# Side-chain changes in a minibinder against a nucleotidyltransferase domain protein

The target is a polymerase beta nucleotidyltransferase domain-containing protein, and the sequence used here may be just one domain of it.

Target sequence: MELNPKLSKIIETIKSHPKVIAIYLFGSHAKGNATPLSDIDIAVIMENPTPESEADIGSLSSPEIDVVLFHRLPLHIKHEVFKYGRELFVRDEEKLAEIKFRVMREYLDTSRMYKRISSEVLG

Starting binder sequence: LRRLEREYDRLRRRLPRLFRQIKASGSEEALRLFNEYQRTSVRAIALFYRIRRLKRAMRRAGIIQ

This is the structural model for those sequences.
Amino acid sequence: MELNPKLSKIIETIKSHPKVIAIYLFGSHAKGNATPLSDIDIAVIMENPTPESEADIGSLSSPEIDVVLFHRLPLHIKHEVFKYGRELFVRDEEKLAEIKFRVMREYLDTSRMYKRISSEVLG
Amino acid sequence: LRRLEREYDRLRRRLPRLFRQIKASGSEEALRLFNEYQRTSVRAIALFYRIRRLKRAMRRAGIIQ
């Protein structure tokens, strides 16, 4: 997918915010099954977000480009971002790795818990 | 829109608390709490997508930025 000028400008604006760790393309565009009607979905990973920084980033959405805050995503969607998403920008590889590890651990913990409880109850 | 976002935020904050309670609970209570966790998670995901669809429609209609 070729980045259009509007998307490129939004990415540059997001990159300039000091709390931003990484930017991911996710959703149908990242999975390669986007249609012409599909929005472009961008997840922004931030360190220590504040209401002000959240508003700054969230306000960058447009009719064509949905900009979302990674920390506000449901766990299942966070996992999909890392599993299927495309990295558009990474400021700090070490902090990103820590976030990836935490999300993967939480995801596996819920899967293990579900499997254990189902096994114990249903036999 | 504003009401849906408040509900989503409530559910989003509740999920980590429920997960911690499940880990601290015995088997029978853990099952009850895990069912609540799963139901809450499904609803939060549904609200997340509903809010995104509504915001997109409103932006395309020029109602919000």

The site on the target has three parts. An acidic patch, formed by D39, D41 and D66, lies by the loop from S61 to P63. The stretch from H71 to I77 offers the charged R72 and the nonpolar L73, P74 and I77. A helical segment from D109 to V121 presents the largely hydrophobic M113, Y114 and I117 among polar neighbours.

The binder has 65 residues, arranged as two helices joined by a loop. Each candidate is made from the best design so far and compared with it. All structures and outcomes here are computed predictions, and none has been tested experimentally.

## 1. K23E + R59A

With K23E + R59A, the candidate ranks lower than the starting design, which is kept. In the starting binder, K23 on helix 1 only grazes target M113, while R59 on helix 2 rests against target S61, S62 and P63.

The mutant cannot be placed on the target with confidence, so its contacts are unknown. Both mutations make the binder less positive, which may suit a site rich in acidic residues poorly, but their effects cannot be separated.

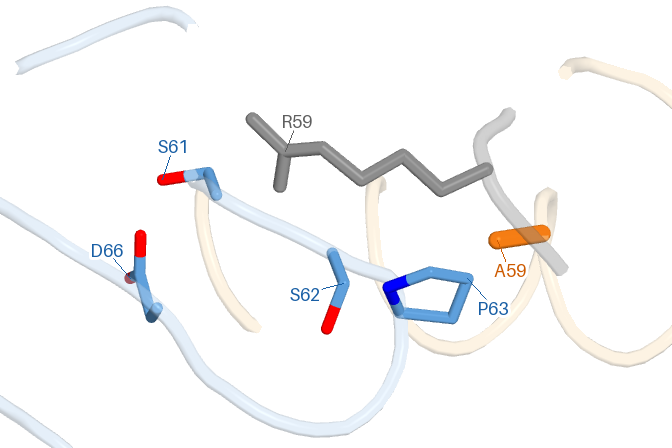
R59A is shown near target S61, S62, P63 and D66, with the old side chain in gray, the new one in orange and the target's residues in blue. In every panel, a dashed line is a polar contact in that particular model; the text counts only contacts that most of the models share.

## 2. A44Q

A44Q is predicted to bind far more tightly and becomes the best design so far. The alanine, on binder helix 2, makes no lasting contact with the target, whereas the longer glutamine reaches target P74. Although its tip is polar, glutamine has methylene groups that can lie against a proline ring.

Further along the helix, binder R56 gains salt bridges to target D41 and D66, and binder R60 settles against target P63. The benefit may therefore come both from filling space beside P74 and from a better seating of the helix.

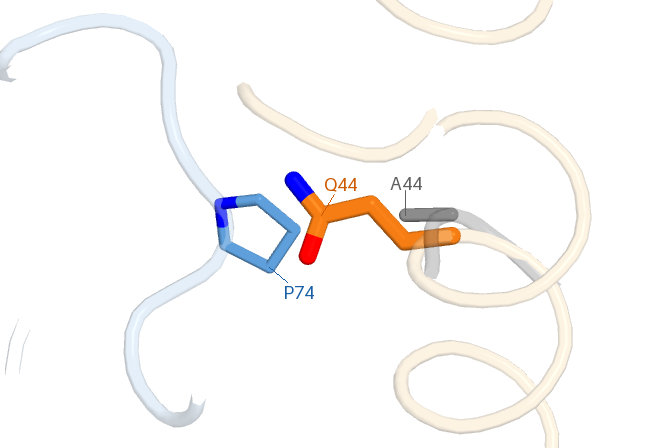
A44Q is shown with target P74.

## 3. I22V + S27G

The modelled interface improves with I22V + S27G, and both mutations are carried forward alongside A44Q. On binder helix 1, valine does what isoleucine did, touching target M113 and keeping a backbone hydrogen bond to target R116. In the binder's loop, the hydrogen bond from S27 to target E120 gives way to one from the G27 backbone.

Glycine allows backbone angles that other residues disfavor, which might help the loop fit against the target helix. Neither mutation is tested alone, so the credit belongs to the pair.

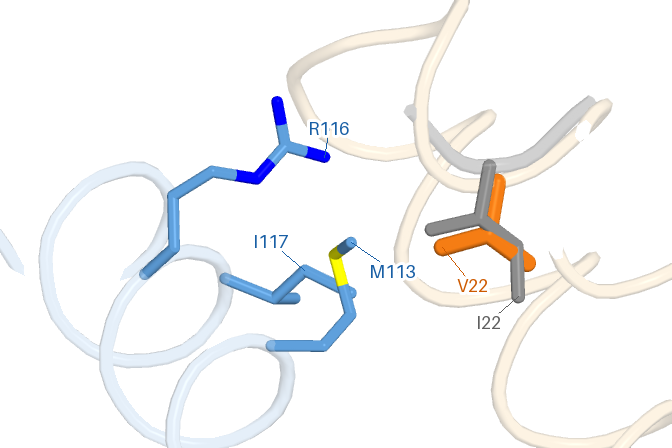
I22V is shown with target M113, R116 and I117.

## 4. F34M

F34M leaves predicted affinity about the same and is not adopted. On binder helix 2, F34 lies against target M113, Y114 and I117, and methionine keeps the Y114 and I117 contacts. Elsewhere, binder N35 gains a hydrogen bond to target Y114, while binder G27 loses its bond to target E120. A flexible hydrophobic side chain seems an adequate substitute for the ring, or the small gains and losses may cancel.

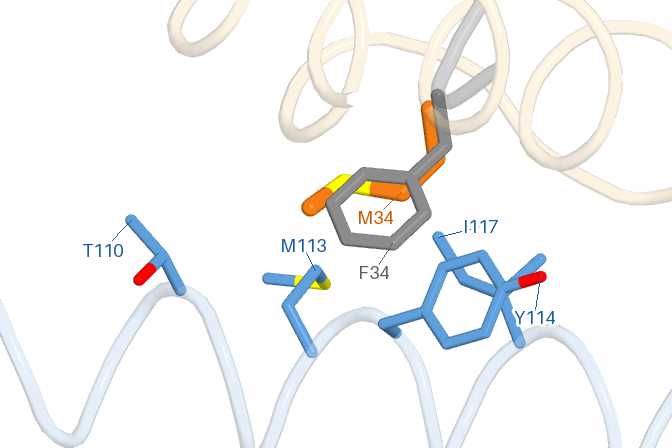
F34M is shown with target T110, M113, Y114 and I117.

## 5. R56E

Predicted affinity falls with R56E, so the arginine stays. In the best design so far, R56 on binder helix 2 lies against target D39, now its only salt-bridge partner. Glutamate still touches D39, but puts a negative charge beside another negative charge. Exchanging attraction for repulsion is the likely cause of the decline.

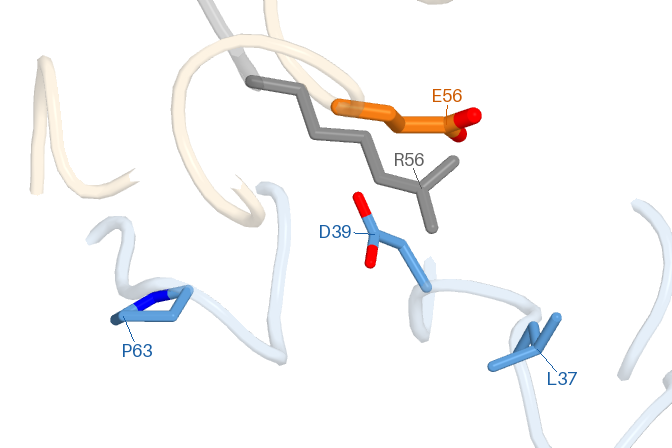
R56E is shown with target L37, D39 and P63.

## 6. F34W + Q44L

The candidate carrying F34W + Q44L ranks about level with the best design so far, and neither helix 2 mutation is kept. Tryptophan retains the contacts with target M113, Y114 and I117 and extends to T110. Leucine takes over from glutamine against target P74.

Meanwhile, binder G27 loses its hydrogen bond to target E120, and binder A30 loses contact with target I117. The bigger ring may gain surface at its neighbours' expense, though the paired mutations leave this uncertain.

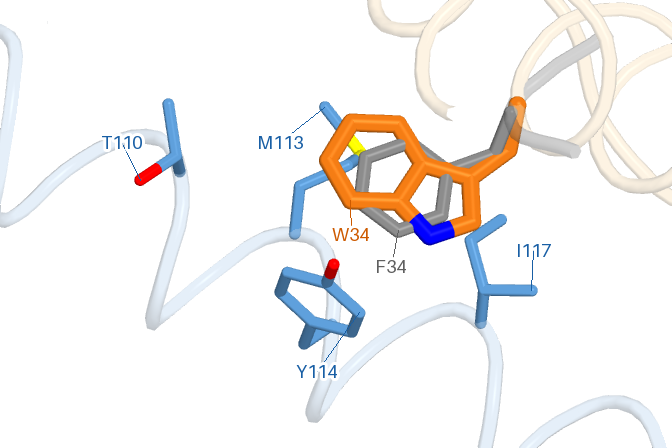
F34W is shown with target T110, M113, Y114 and I117.

## 7. R12M

R12M is roughly equivalent by the score, and the best design so far stands. R12, on binder helix 1, leans on target R72 even though both are positive. Methionine preserves the contact without the like charge. One might expect that to help, but the repulsion may be mild to begin with, perhaps because binder D9 forms a salt bridge with the same target arginine.

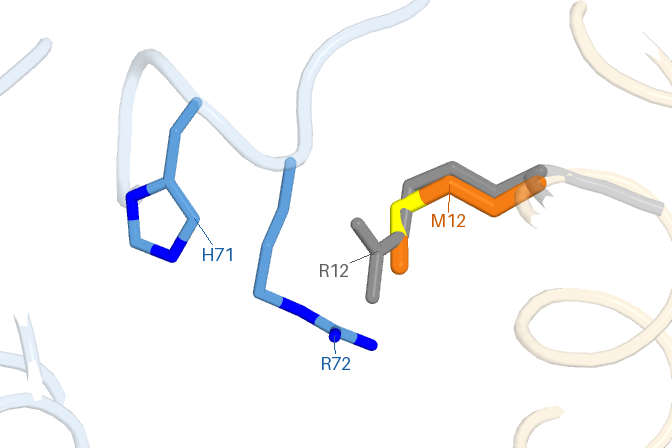
R12M is shown with target H71 and R72.

## 8. F19I + R59P

With F19I + R59P, the modelled interface deteriorates sharply, and the pair is dropped. F19 on binder helix 1 spans target D109, T110 and M113, but isoleucine reaches only M113. On helix 2, proline gives up both R59's contacts with the target's S61 to P63 loop and its salt bridge to target D66. The bond from binder G27 to target E120 also goes.

Proline lacks a backbone amide hydrogen and may disturb the helix as well. Either mutation, or both, could account for the loss.

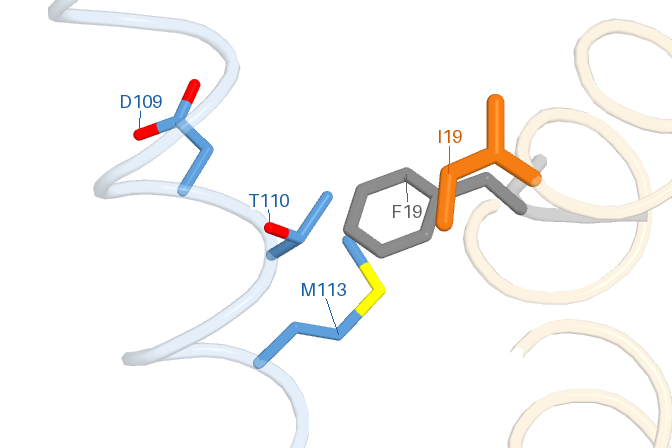
F19I is shown with target D109, T110 and M113.

## 9. F19I + S41L

F19I + S41L is predicted to bind far more weakly and is set aside. Isoleucine again keeps target M113 while losing D109 and T110, and binder G27 again loses its bond to target E120. Position 41, on binder helix 2, has no stable target contact as either serine or leucine.

Two large losses sharing F19I suggest that the broad aromatic ring matters. Still, F19I is not isolated, and L41 could be affecting the binder's own packing.

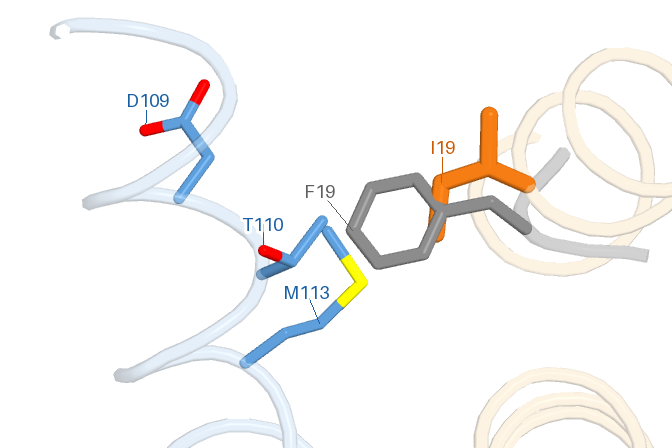
F19I is shown beside target D109, T110 and M113.

## 10. Y8L + R12Q

The Y8L + R12Q candidate is inferior by the score and is not retained. Y8, on binder helix 1, hydrogen-bonds to the backbone of target R72 and touches target P74. Leucine, shorter and without a hydroxyl, does neither. Glutamine at binder position 12 stays against target R72 and adds a hydrogen bond to the backbone of target H71.

Since position 12 has already tolerated methionine, the missing tyrosine is the likelier cause, although this pair cannot prove it.

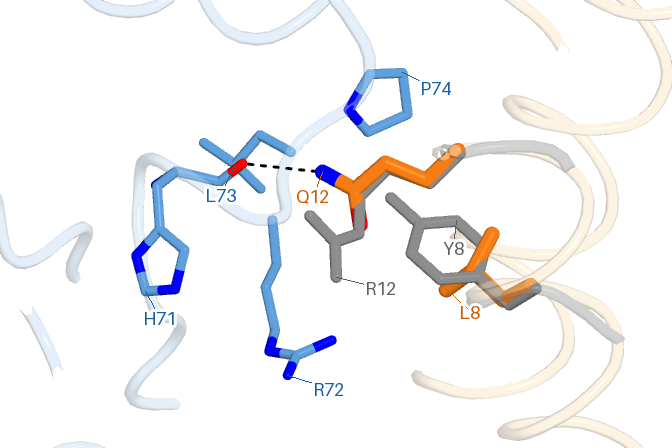
Y8L and R12Q are shown with target H71, R72, L73 and P74.

## 11. F19D + R56V

Predicted affinity falls steeply with F19D + R56V, and neither is carried forward. Aspartate at binder position 19 loses the ring's packing on the target helix and brings a negative charge close to target D109. Valine at binder position 56 touches target D39 but cannot form a salt bridge.

Binder K23 gains a salt bridge to target D109, and binder R60 a hydrogen bond to the backbone of target L37. These apparently fall well short of offsetting the changes in two separate parts of the site.

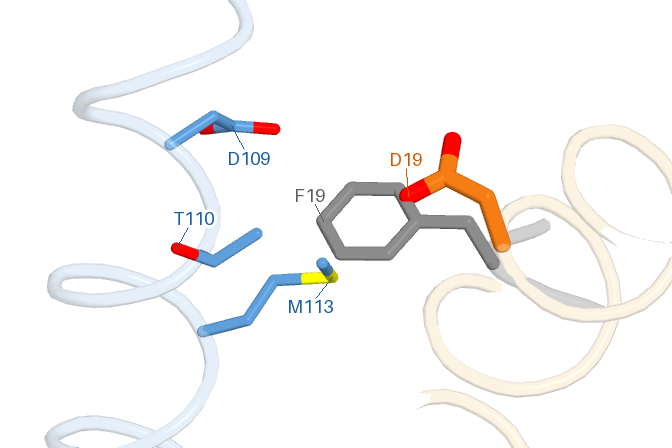
F19D is shown with target D109, T110 and M113.

## 12. R12F

R12F makes no appreciable difference to the ranking, so the binder keeps R12. Phenylalanine lies against target R72, as the arginine did, and removes the like-charge pairing. Aromatic rings can interact favorably with arginine, but no net benefit appears here. As with methionine, simple contact seems to be enough.

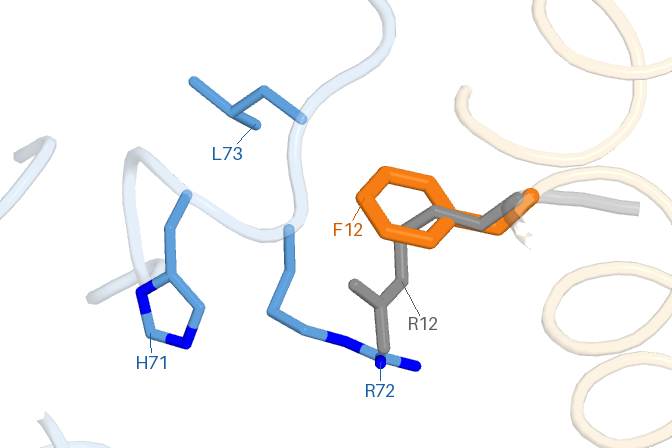
R12F is shown with target H71, R72 and L73.

## 13. Q44L

With Q44L alone, the candidate is predicted to bind about as tightly as the best design so far, and glutamine remains. Both side chains rest on target P74. Together with the large gain from A44Q, this suggests that binder position 44 needs enough length to reach the proline, and that the amide group is dispensable.

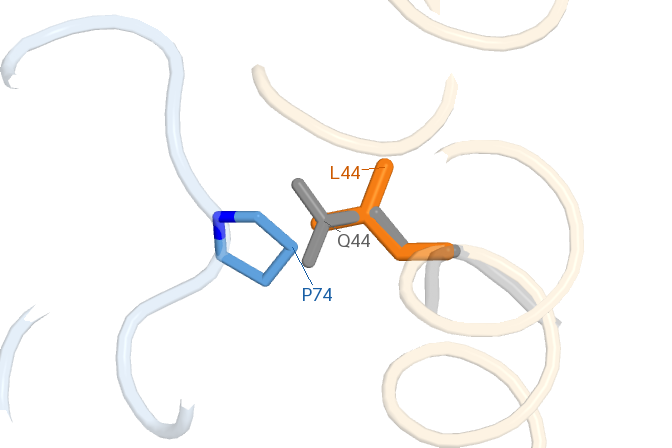
Q44L is shown with target P74.

## 14. A30V + R56V

A30V + R56V ranks lower, leaving the best design so far in place. Near the start of binder helix 2, position 30 touches target I117 as either alanine or valine. Toward the other end, V56 loses the salt bridge to target D39 and hardly reaches that residue. Binder G27 also loses its bond to target E120, and binder L31 its contact with target I117.

The missing charge pair is a plausible cause, but the bulkier V30 may contribute by displacing its neighbours.

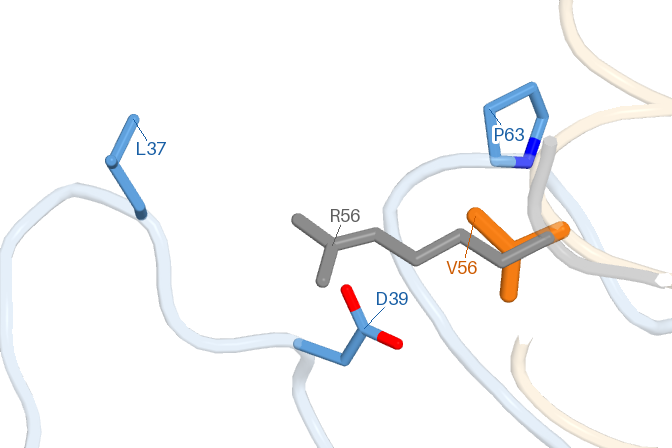
R56V is shown with target L37, D39 and P63.

## 15. R52Y

R52Y is far inferior by the score and is discarded. From binder helix 2, R52 forms salt bridges with target D41 and D66. Tyrosine makes no persistent target contact, and binder R59 also slips away from target P63.

This single mutation gives clear evidence that the position matters. A large neutral side chain apparently cannot replace a positive group that engages both carboxylates.

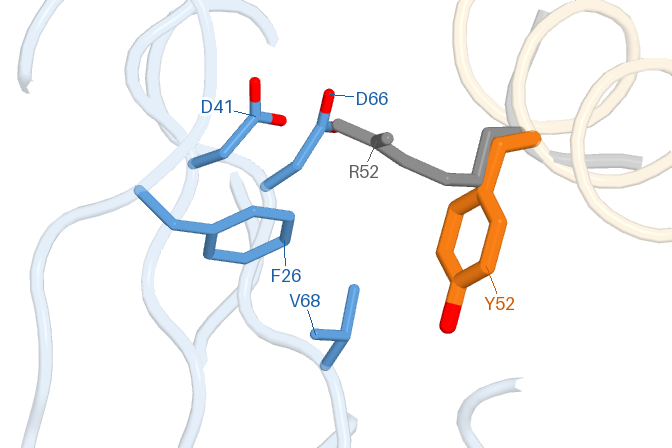
R52Y is shown with target F26, D41, D66 and V68.

## 16. R56P

The modelled interface deteriorates with R56P, which is not kept. Proline touches target D39 and P63, and binder F48 gains a contact with target F26. However, the salt bridge from position 56 to target D39 disappears, as does that from binder R59 to target D66.

Proline may strain the helix, but every replacement tried at position 56 removes the positive charge, which is the simplest shared explanation for their lower ranks.

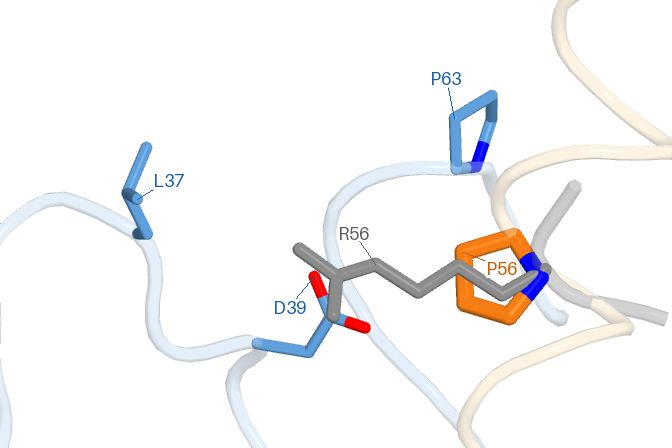
R56P is shown with target L37, D39 and P63.

## 17. R12I

Predicted affinity is essentially unchanged by R12I, and the mutation is not taken up. Isoleucine maintains the contact with target R72 without the like charge, while binder Y8 loses its contact with target P74. Arginine, methionine, phenylalanine and isoleucine all rank alike at binder position 12, which suggests little preference for shape there.

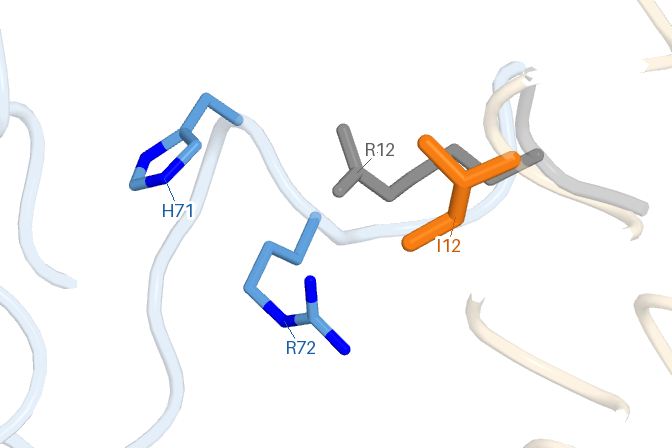
R12I is shown with target H71 and R72.

## The best design and what the target wants

The best design overall is candidate 3, which carries I22V + S27G + A44Q. It ranks far higher than the starting design, and its interface is predicted with confidence.

Final binder sequence: LRRLEREYDRLRRRLPRLFRQVKASGGEEALRLFNEYQRTSVRQIALFYRIRRLKRAMRRAGIIQ

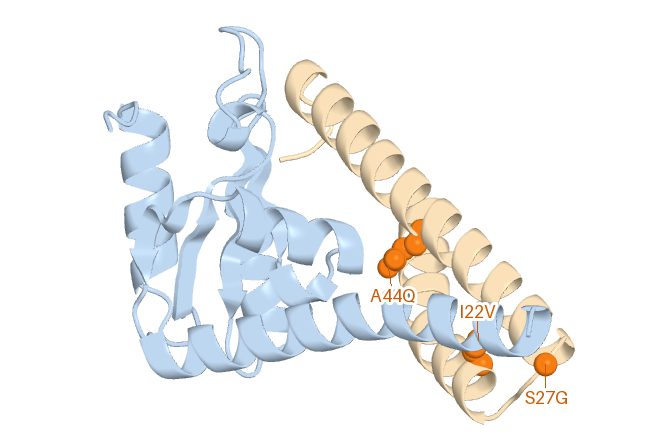
The whole final complex is shown with the target in pale blue, the binder in pale orange and the side chains that differ from the start as orange spheres.

At the target's acidic patch, the predictions favor long, positive side chains. Binder R52 pairs with target D41 and D66, and binder R56 with target D39, and single mutations support both arginines. Binder R59 and R60 add further salt bridges, though neither is tested alone.

Around target P74, the predictions favor a side chain longer than alanine at binder position 44, with glutamine and leucine serving about equally. Binder I45, F48 and Y49 provide nearby packing but are never varied. Tyrosine appears preferable at binder position 8, on the evidence of a paired mutation, while position 12 is permissive.

Along the target helix, the predictions favor hydrophobic coverage. This probably means an aromatic ring at binder position 19, whereas position 34 accepts several large nonpolar side chains. Binder V22 and G27 are favored as a pair, although the G27 hydrogen bond can be lost without a clear penalty.

The changes to avoid, by these predictions, are neutral or acidic replacements for the arginines facing the aspartates and, less certainly, smaller side chains at binder positions 8 and 19 or proline in the part of helix 2 that meets the acidic patch.